# Fitting a nanobody to an excisionase-family protein

A protein surface that mixes greasy and charged side chains poses an awkward problem. A binder must cover the nonpolar groups while leaving each polar group a partner or access to water. The site here is such a surface, made of helices and short loops on an excisionase-family DNA-binding protein from Geodermatophilus.

Target sequence: MSSNTTTPSAAATLTRWLREREAAEVTGFASGTLRQWRHHGRGPAFHRVGRTVLYDRAELHRFVMAGRVEMAIAT

Starting nanobody (VHH): QVQLVESGGGSVQAGGSLRLSCAASGSTLSTYPVGWFRQAPGKEREGVAALFPSVGDTYYADSVKGRFTVSLDNAKNTVYLQMNSLKPEDTALYYCAAIRATRGGGGGLRLKPYWGQGTQVTVSA

The predicted pose of the binder on its target:
């Protein structure tokens, strides 16, 4: 059995709604980067359902390609 | 430091095709999202297409979906943009960028594109 510790999760490959870890896999950004962006009102759009944060895969793509989109808290 | 050089631009009549190349040196493109952007005179630069190499996702702006295809050749460290069914509205200076998140001094993390110099695409009616 080949060991491959860097293979993206099935959720990161197949699903529209992504938790932080899968969003990090999709974008190549660190999970901590996404978390800090949320904290400071920056980064890709996300949805909070109870205590759960979800990213729309398409919104992640749009965020990276907008080039200059910042969340409302930026100074 | 990554350096990017775009090529393959030119003039073509509507309905024609062009293939743009974005060759990188100094770092591999398979690590970051790599995007194609364009800027027409008097307009802001807009994202056109991208490759997210970690899972293989692609992105296309609605205006180009179905007509443009992005791909990566790892051996040549080059990203391509195949542009088919070109329209006059596609006329612009086209840039590629490798896109990273970088800490700013006082503002936290933000996107940091590493831009090339651009290649002109002109589509006549």
């Amino acid at each position: 059995m080949s060991s491959n510790t860097t293979t993206p999760s099935a959720a990161a490959t197949l699903t529209r709604w992504l938790r932080e870890r899968e969003a990090a896999e999709v974008t190549g950004f660190a999970s901590g980067t996404l978390r800090q962006w949320r904290h400071h009102g920056r980064g890709p759009a996300f949805h909070r359902v109870g205590r759960t944060v979800l990213y729309d895969r398409a919104e992640l793509h749009r965020f990276v390609m907008a080039g200059r989109v910042e969340m409302a808290i930026a100074t | 430091q990554v350096q990017l050089v775009e090529s393959g631009g030119g003039s073509v009549q509507a309905g024609g095709s062009l293939r743009l190349s974005c060759a990188a040196s100094g770092s591999t493109l398979s690590t970051y999202p790599v995007g194609w952007f364009r800027q027409a005179p008097g307009k802001e630069r807009e994202g056109v297409a991208a490759l997210f190499p970690s899972v293989g996702d692609t992105y296309y702006a609605d205006s180009v979906k179905g007509r443009f295809t992005v791909s990566l050749d790892n051996a040549k460290n080059t990203v391509y943009l195949q542009m088919n069914s070109l329209k006059p509205e596609d006329t612009a200076l086209y840039y590629c960028a490798a896109i990273r998140a970088t800490r700013g001094g006082g503002g936290g993390l933000r996107l940091k594109p590493y831009w090339g110099q651009g290649t002109q695409v002109t589509v006549s009616a």

All structures and binding outcomes here are computer predictions, not measurements. Residues are numbered sequentially along each chain, not by an antibody scheme. Each variant is built on and compared with the working design, the best one so far.

## CDR2 and the target's His61 helix

The first variant is Tyr59Glu + Ala101Leu + Arg103Asn. In CDR2, Tyr59 lies against the target's His61 and Met65. In CDR3, Ala101 meets target Phe29 and Trp37, and Arg103 hydrogen-bonds to target Gln36. Modelling the trio suggests poorer binding, so it is set aside.

The binder shifts. Glu59 keeps both neighbours and hydrogen-bonds to His61, but Leu101 only grazes the target and Asn103 has no lasting partner. Leucine may be too large for alanine's space, though no change is tested alone.

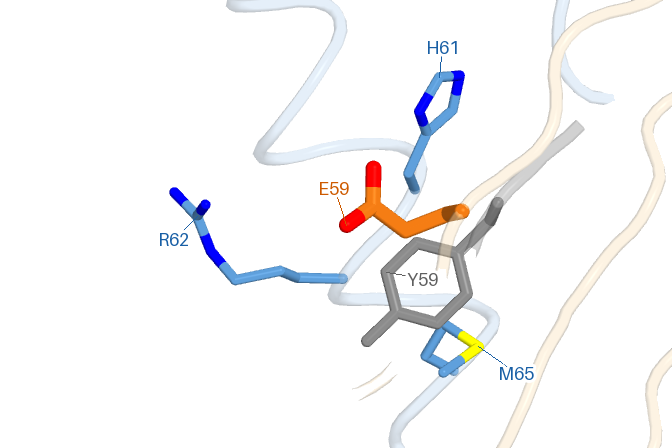
Tyr59Glu beside target His61, Arg62 and Met65, with the old side chain gray, the new one orange and target residues blue. Here and below, any dashes link polar atoms that lie close in one sampled model; the description keeps to bonds found in a majority of the models.

Next comes Gly35Met + Ala50Met + Asp57Trp. Gly35 brushes the target's Met65, and Ala50 rests on it. Asp57 forms a salt bridge with target Arg57 and a hydrogen bond with target His61. After these changes, the binder is predicted to bind far more loosely, and they are dropped.

No reliable binding arrangement emerges. Tryptophan cannot replace the charge pairing, and two methionines may crowd Met65; either could contribute.

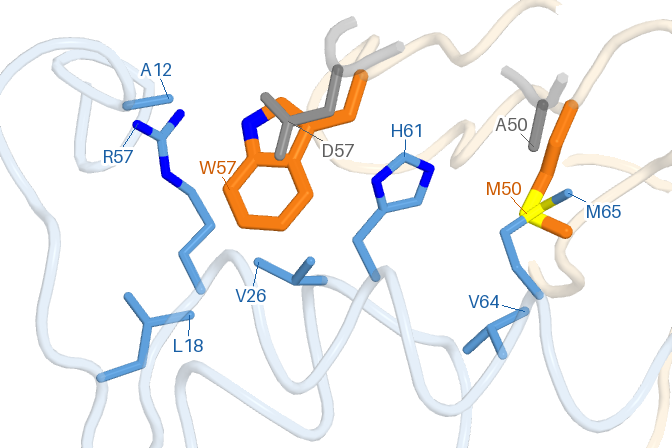
Asp57Trp and Ala50Met near target Arg57, His61, Val64 and Met65.

## CDR3 and CDR1 around the target's Trp37 and Thr27

Leu109Gln alters a CDR3 residue that covers the target's Thr33, Gln36 and Trp37 and hydrogen-bonds to Trp37 through the backbone. The binder bearing it is predicted to perform like the working design, which keeps leucine.

Gln109 only skims target Trp37 and Arg42. The contacts do not explain why that loss costs so little.

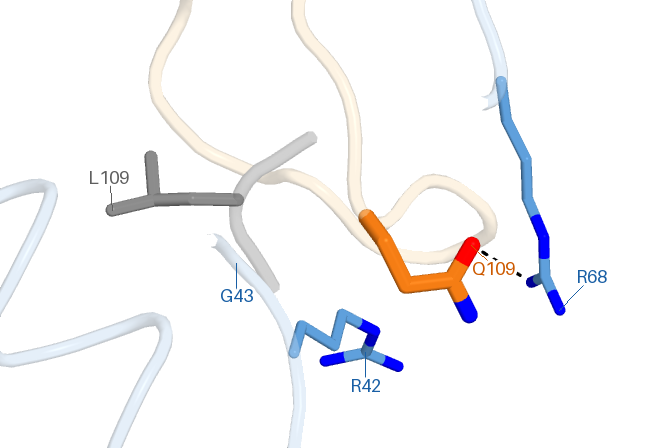
Leu109Gln in an overlay of the two binders, with target Arg42, Gly43 and Arg68.

Gly108Glu adds a side chain where CDR3 has no lasting contact with the target. The model estimates that it boosts binding, and Glu108 joins the working design.

The glutamate just reaches the target's Arg42. Opposite charges may attract there, or replacing a flexible glycine may steady the loop.

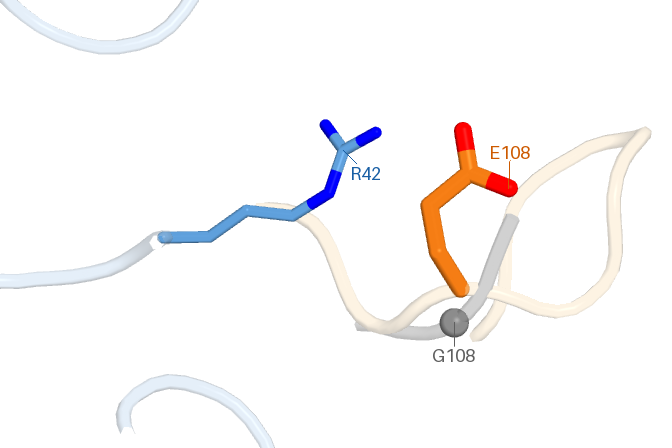
Gly108Glu with target Arg42.

Pro33Asn changes a CDR1 residue nestled against the target's Thr27 and Val64. Once it is made, the predicted interaction is severely undermined, so proline stays.

The model cannot place this binder with confidence. In these surroundings, asparagine may fail to make up for proline's rigidity and nonpolar contact.

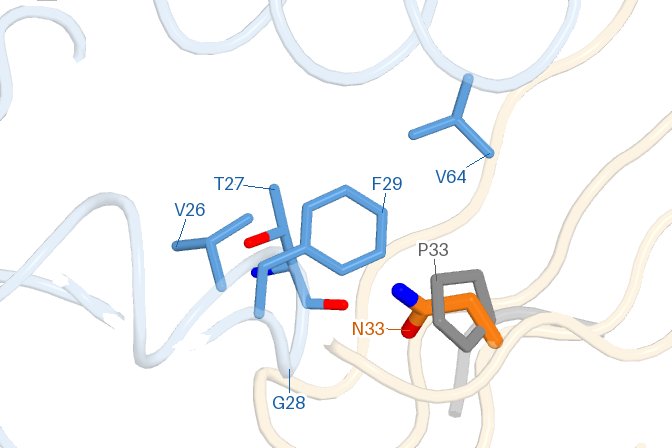
Pro33Asn in an overlay of the two binders, near target Thr27, Phe29 and Val64.

Leu109Pro returns to the leucine covering the target's Thr33, Gln36 and Trp37. Modelling it suggests better binding, and Pro109 is carried forward.

Proline keeps those neighbours and the backbone hydrogen bond, while binder Glu108 now leans on target His40. Because its ring restricts the backbone, proline plausibly holds this glycine-rich loop in a shape that fits.

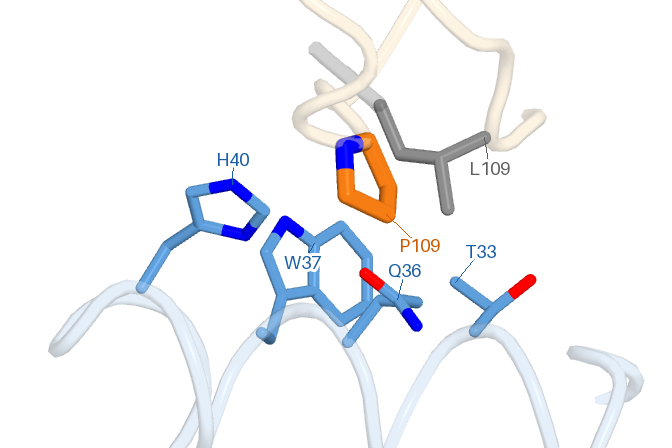
Leu109Pro with target Thr33, Gln36, Trp37 and His40.

Val55Thr + Ile99Gly + Ala101Leu spans two loops. Val55 touches the target's Pro8, Ala12 and Val26, Ile99 sits on target Val64, and Ala101 meets target Phe29 and Trp37. With all three changes, the binder is expected to bind much more loosely, and none is kept.

There is no dependable structure to inspect. Glycine could leave a hollow over Val64, and Leu101 again appears in a poorer design, but their effects cannot be separated.

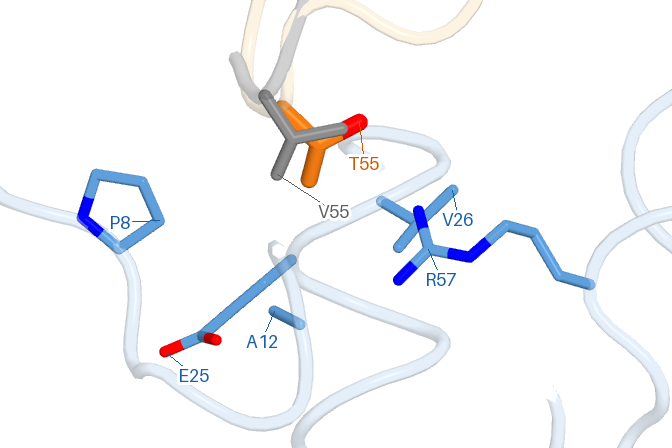
Val55Thr in an overlay of the two binders, near target Pro8, Ala12 and Val26.

In Tyr32Glu + Gly107Ser + Pro109Ser, the old Tyr32 and Gly107 lightly touch the target's Gly28 and His40 respectively, while Pro109 covers the target's Trp37 patch. This binder is predicted to underperform the working design by a wide margin and is discarded.

It moves on the target, and none of the new residues holds a contact. Binder Ser54 and Val55 also lose contacts. A loosened CDR3 is one possible cause.

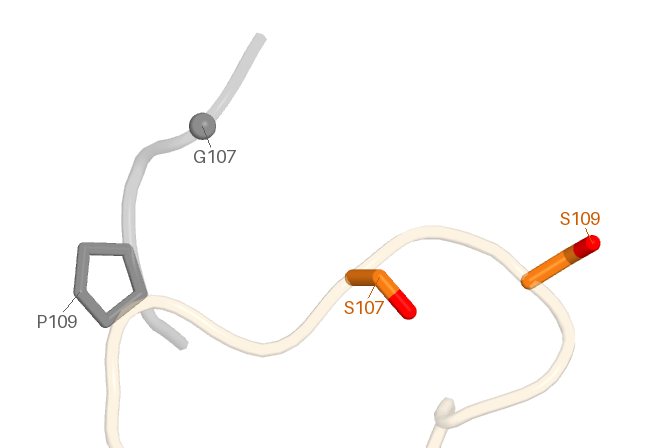
Pro109Ser and Gly107Ser in an overlay of the two binders, with no target residue close enough to draw.

## The target's aromatic cluster and its edges

Leu111Phe enlarges a CDR3 residue lodged among the target's Phe29, Trp37 and Phe63. The model estimates that it greatly diminishes binding, so leucine remains.

Phe111 keeps Phe29 and Phe63 but trades Trp37 for target Val64 and Val69, and binder Pro33 comes away from target Thr27. A flat, larger ring probably fits this space less well than a branched side chain, although both are hydrophobic.

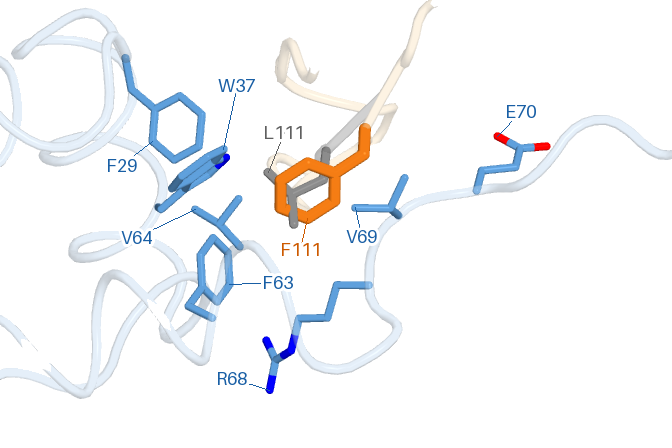
Leu111Phe among target Phe29, Trp37, Phe63, Val64 and Val69.

Lys112Ser removes a positive charge that only brushes the target's Glu70. Once it is made, the predicted interaction is preserved, and the working design is left alone.

Ser112 has no regular partner. The lysine's loose approach to an opposite charge seems to contribute little.

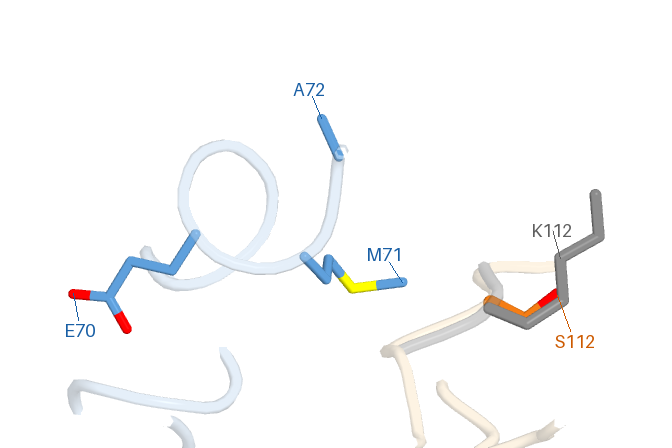
Lys112Ser near target Glu70, Met71 and Ala72.

Arg103Ala + Pro109Val replaces an arginine now just grazing the target's Gln36 and the proline on target Thr33, Gln36 and Trp37. Modelling the pair suggests much poorer binding, and it is not adopted.

The binder repositions. Ala103 touches nothing consistently, Val109 ends up near target Glu70, and binder Glu108 leaves target His40 and Arg42. Valine may not support the loop shape that proline does, though the arginine's loss could also matter.

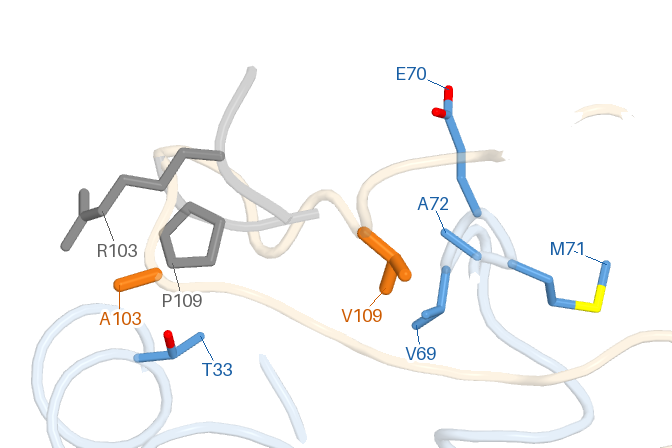
Pro109Val and Arg103Ala in an overlay of the two binders, with target Thr33, Val69 and Glu70.

Glu108Ile + Arg110Tyr removes two charges. Glu108 by now lies against the target's His40 and forms a salt bridge with target Arg42, while Arg110 skims target Trp37. After both changes, the binder is expected to bind as before, so the working design stands.

Ile108 keeps His40, and Tyr110 still only skims Trp37. The salt bridge looks dispensable, unless the tyrosine offsets its loss.

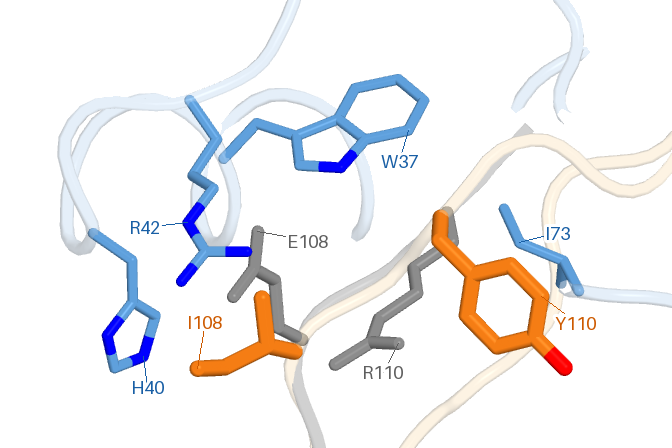
Glu108Ile and Arg110Tyr near target Trp37, His40 and Arg42.

Tyr32Phe takes the hydroxyl off a CDR1 residue in faint contact with the target's Gly28. The resulting binder is predicted to match the working design, which retains tyrosine.

Phe32 makes no lasting contact, suggesting a peripheral position. Binder Ser54 loses its hydrogen bonds to the backbone of target Glu25 and Val26, at no evident cost.

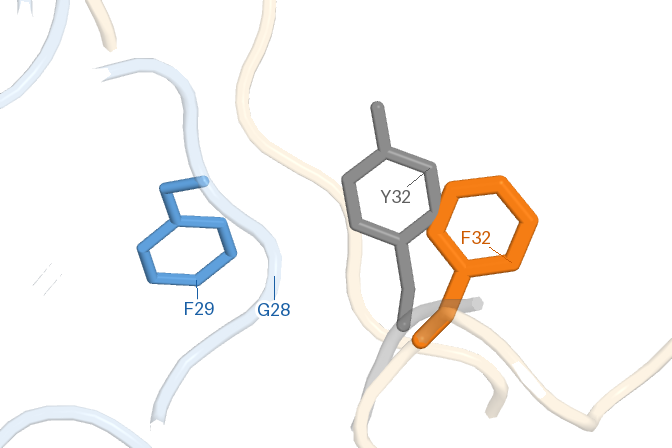
Tyr32Phe beside target Gly28 and Phe29.

Gly35Ser + Pro109Tyr alters the glycine near the target's Met65 and the proline on its Trp37 patch. The model estimates that the pair diminishes binding, and it is left behind.

Tyr109 keeps proline's neighbours and adds a backbone hydrogen bond to target Gln36, while Ser35 grazes target Val64 and Met65. Binder Leu111 loses Trp37. The added bond may not repay the loss of rigidity, or serine may carry its own cost.

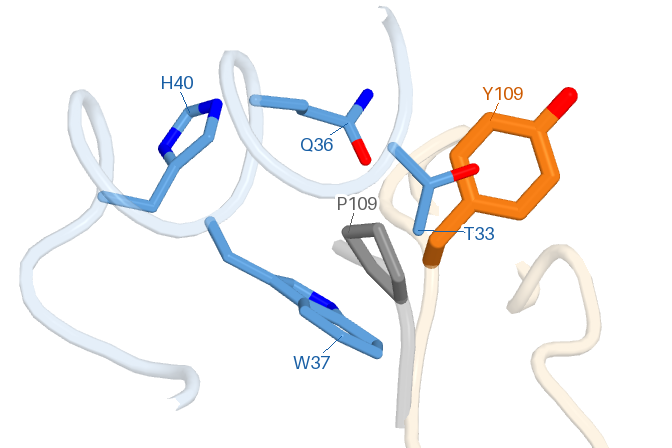
Pro109Tyr with target Thr33, Gln36, Trp37 and His40.

## The target's backbone near Thr27 and Val64

Pro33Asn + Val55Thr + Arg110Tyr involves all three CDRs. Pro33 rests on the target's Thr27 and Val64, Val55 on target Pro8, Ala12 and Val26, and Arg110 lightly on target Trp37. Once these changes are made, the predicted interaction is strengthened, and all three enter the working design.

Asn33 hydrogen-bonds to the backbone of Thr27, Thr55 settles against target Glu25 and Val26, and Tyr110 lies on target Glu70. Binder Arg103 regains its hydrogen bond to target Gln36, although Ala101 and Leu111 lose Trp37.

Pro33Asn alone was strongly unfavorable in the earlier prediction. Its effect apparently depends on context, which now includes Pro109 as well as its two companion changes. None of the three can take the credit alone.

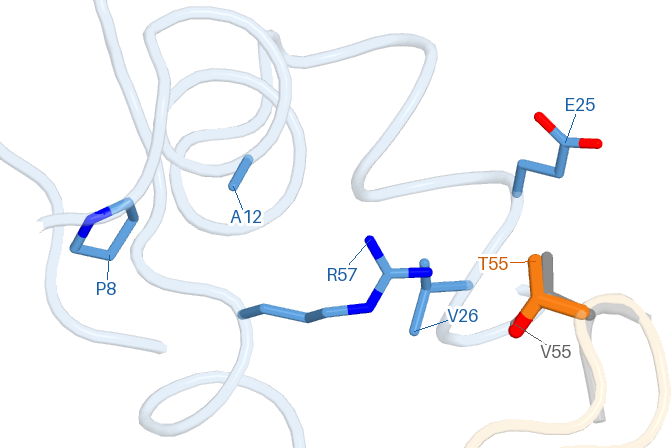
Val55Thr near target Pro8, Ala12, Glu25 and Val26.

Ser54Phe + Asp57Met + Pro109Leu follows. Ser54 hydrogen-bonds to the backbone of the target's Glu25, Asp57 pairs with target Arg57 and His61, and Pro109 covers the Trp37 patch. Modelling the set suggests far poorer binding, so it is dropped.

No trustworthy complex is obtained. Two polar contacts give way to greasy side chains while a favored proline is reversed, and each could play a part.

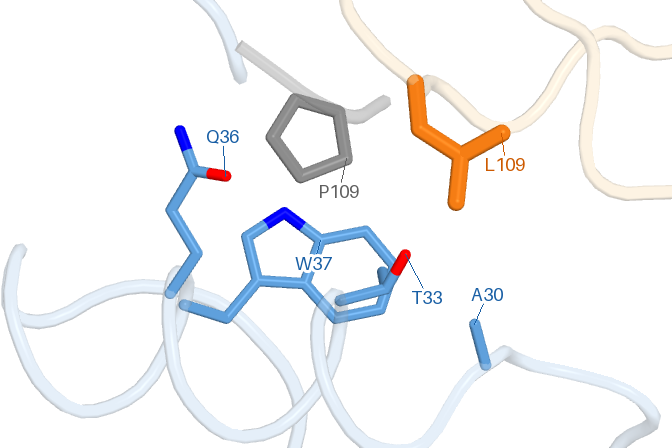
Pro109Leu in an overlay of the two binders, with target Thr33, Gln36 and Trp37.

Gly106Tyr + Pro113Tyr puts two aromatic rings into CDR3. Gly106 has no regular contact, and Pro113 touches the target's Val69. After these changes, the binder is predicted to bind more tightly, and both are carried forward.

Tyr113 hydrogen-bonds to the backbone of target Val64 and lies along target Gly67 and Arg68. Binder Phe37 reaches Gly67 and Leu111 regains target Trp37, while Glu108 loses its salt bridge. Tyr113 seems the likelier contributor, but Tyr106, which has no steady partner, could help by shaping the loop.

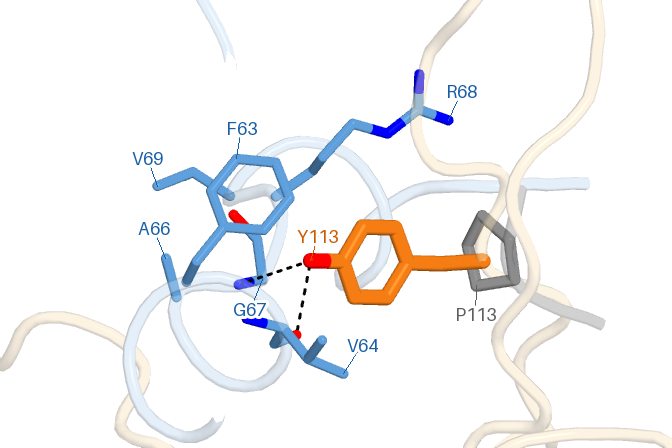
Pro113Tyr beside target Val64, Gly67, Arg68 and Val69.

Phe52Trp + Ser54Leu + Ile99Trp enlarges three side chains. Phe52 covers the target's His61 and Val64, Ser54 hydrogen-bonds to the backbone of target Glu25 and Val26, and Ile99 sits on Val64. The binder bearing them is predicted to fall far short of the working design and is set aside.

Both tryptophans touch target Val64 and Met65, and Trp52 hydrogen-bonds to Val26's backbone. However, the binder shifts, Leu54 finds no partner, and Asn33 loses its bond to target Thr27. The added bulk probably displaces an already close fit.

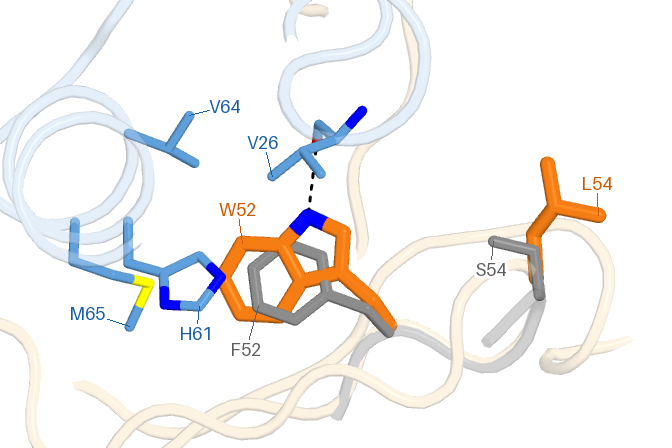
Phe52Trp and Ser54Leu in an overlay of the two binders, with target Val26, His61, Val64 and Met65.

## The assembled interface

The best design carries Pro33Asn + Val55Thr + Gly106Tyr + Gly108Glu + Leu109Pro + Arg110Tyr + Pro113Tyr. It is predicted to bind far better than the starting nanobody, and its interface is modelled with confidence.

Final sequence: QVQLVESGGGSVQAGGSLRLSCAASGSTLSTYNVGWFRQAPGKEREGVAALFPSTGDTYYADSVKGRFTVSLDNAKNTVYLQMNSLKPEDTALYYCAAIRATRGGYGEPYLKYYWGQGTQVTVSA

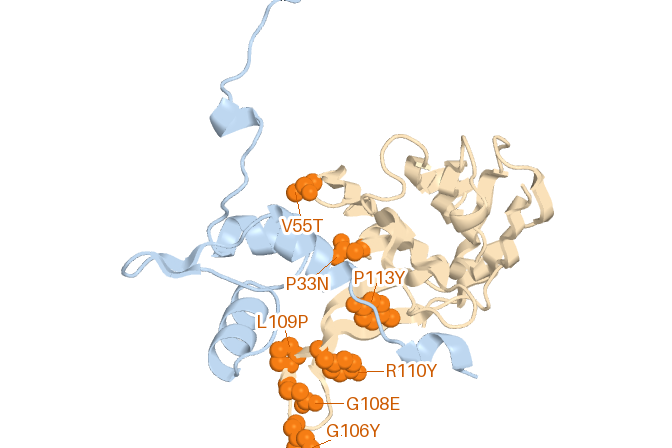
The whole final complex, with the target pale blue, the binder pale orange and side chains that differ from the start as orange spheres.

The predictions favor a snug nonpolar centre. Binder Leu111 suits the target's Phe29, Trp37 and Phe63 cluster, with small Ala101 beside Phe29. Binder Phe52 and Ile99 cover target Val64, while Phe37, Ala50 and Tyr59 surround target Met65. Rigid proline is the preferred residue at binder position 109, against target Thr33, Gln36 and Trp37.

Around that centre, they favor well-placed polar groups. Binder Asp57 pairs with target Arg57 and His61, and Arg103 with target Gln36. Binder Asn33 and Ser54 bond to the target backbone from Glu25 to Thr27, with Thr55 alongside, though Asn33 is favored only in combination. Binder Tyr113 and framework Arg45 engage the backbone between target Val64 and Arg68. Glutamate is favored over glycine at binder position 108, apparently without needing a salt bridge, while positions 32 and 112 tolerate the changes tried alone.

The clearest thing to avoid is phenylalanine at binder position 111. Combined changes also argue, less directly, against extra bulk at positions 35, 50, 52, 54, 99 and 101, against emptying position 99, and against replacing Asp57 or Pro109.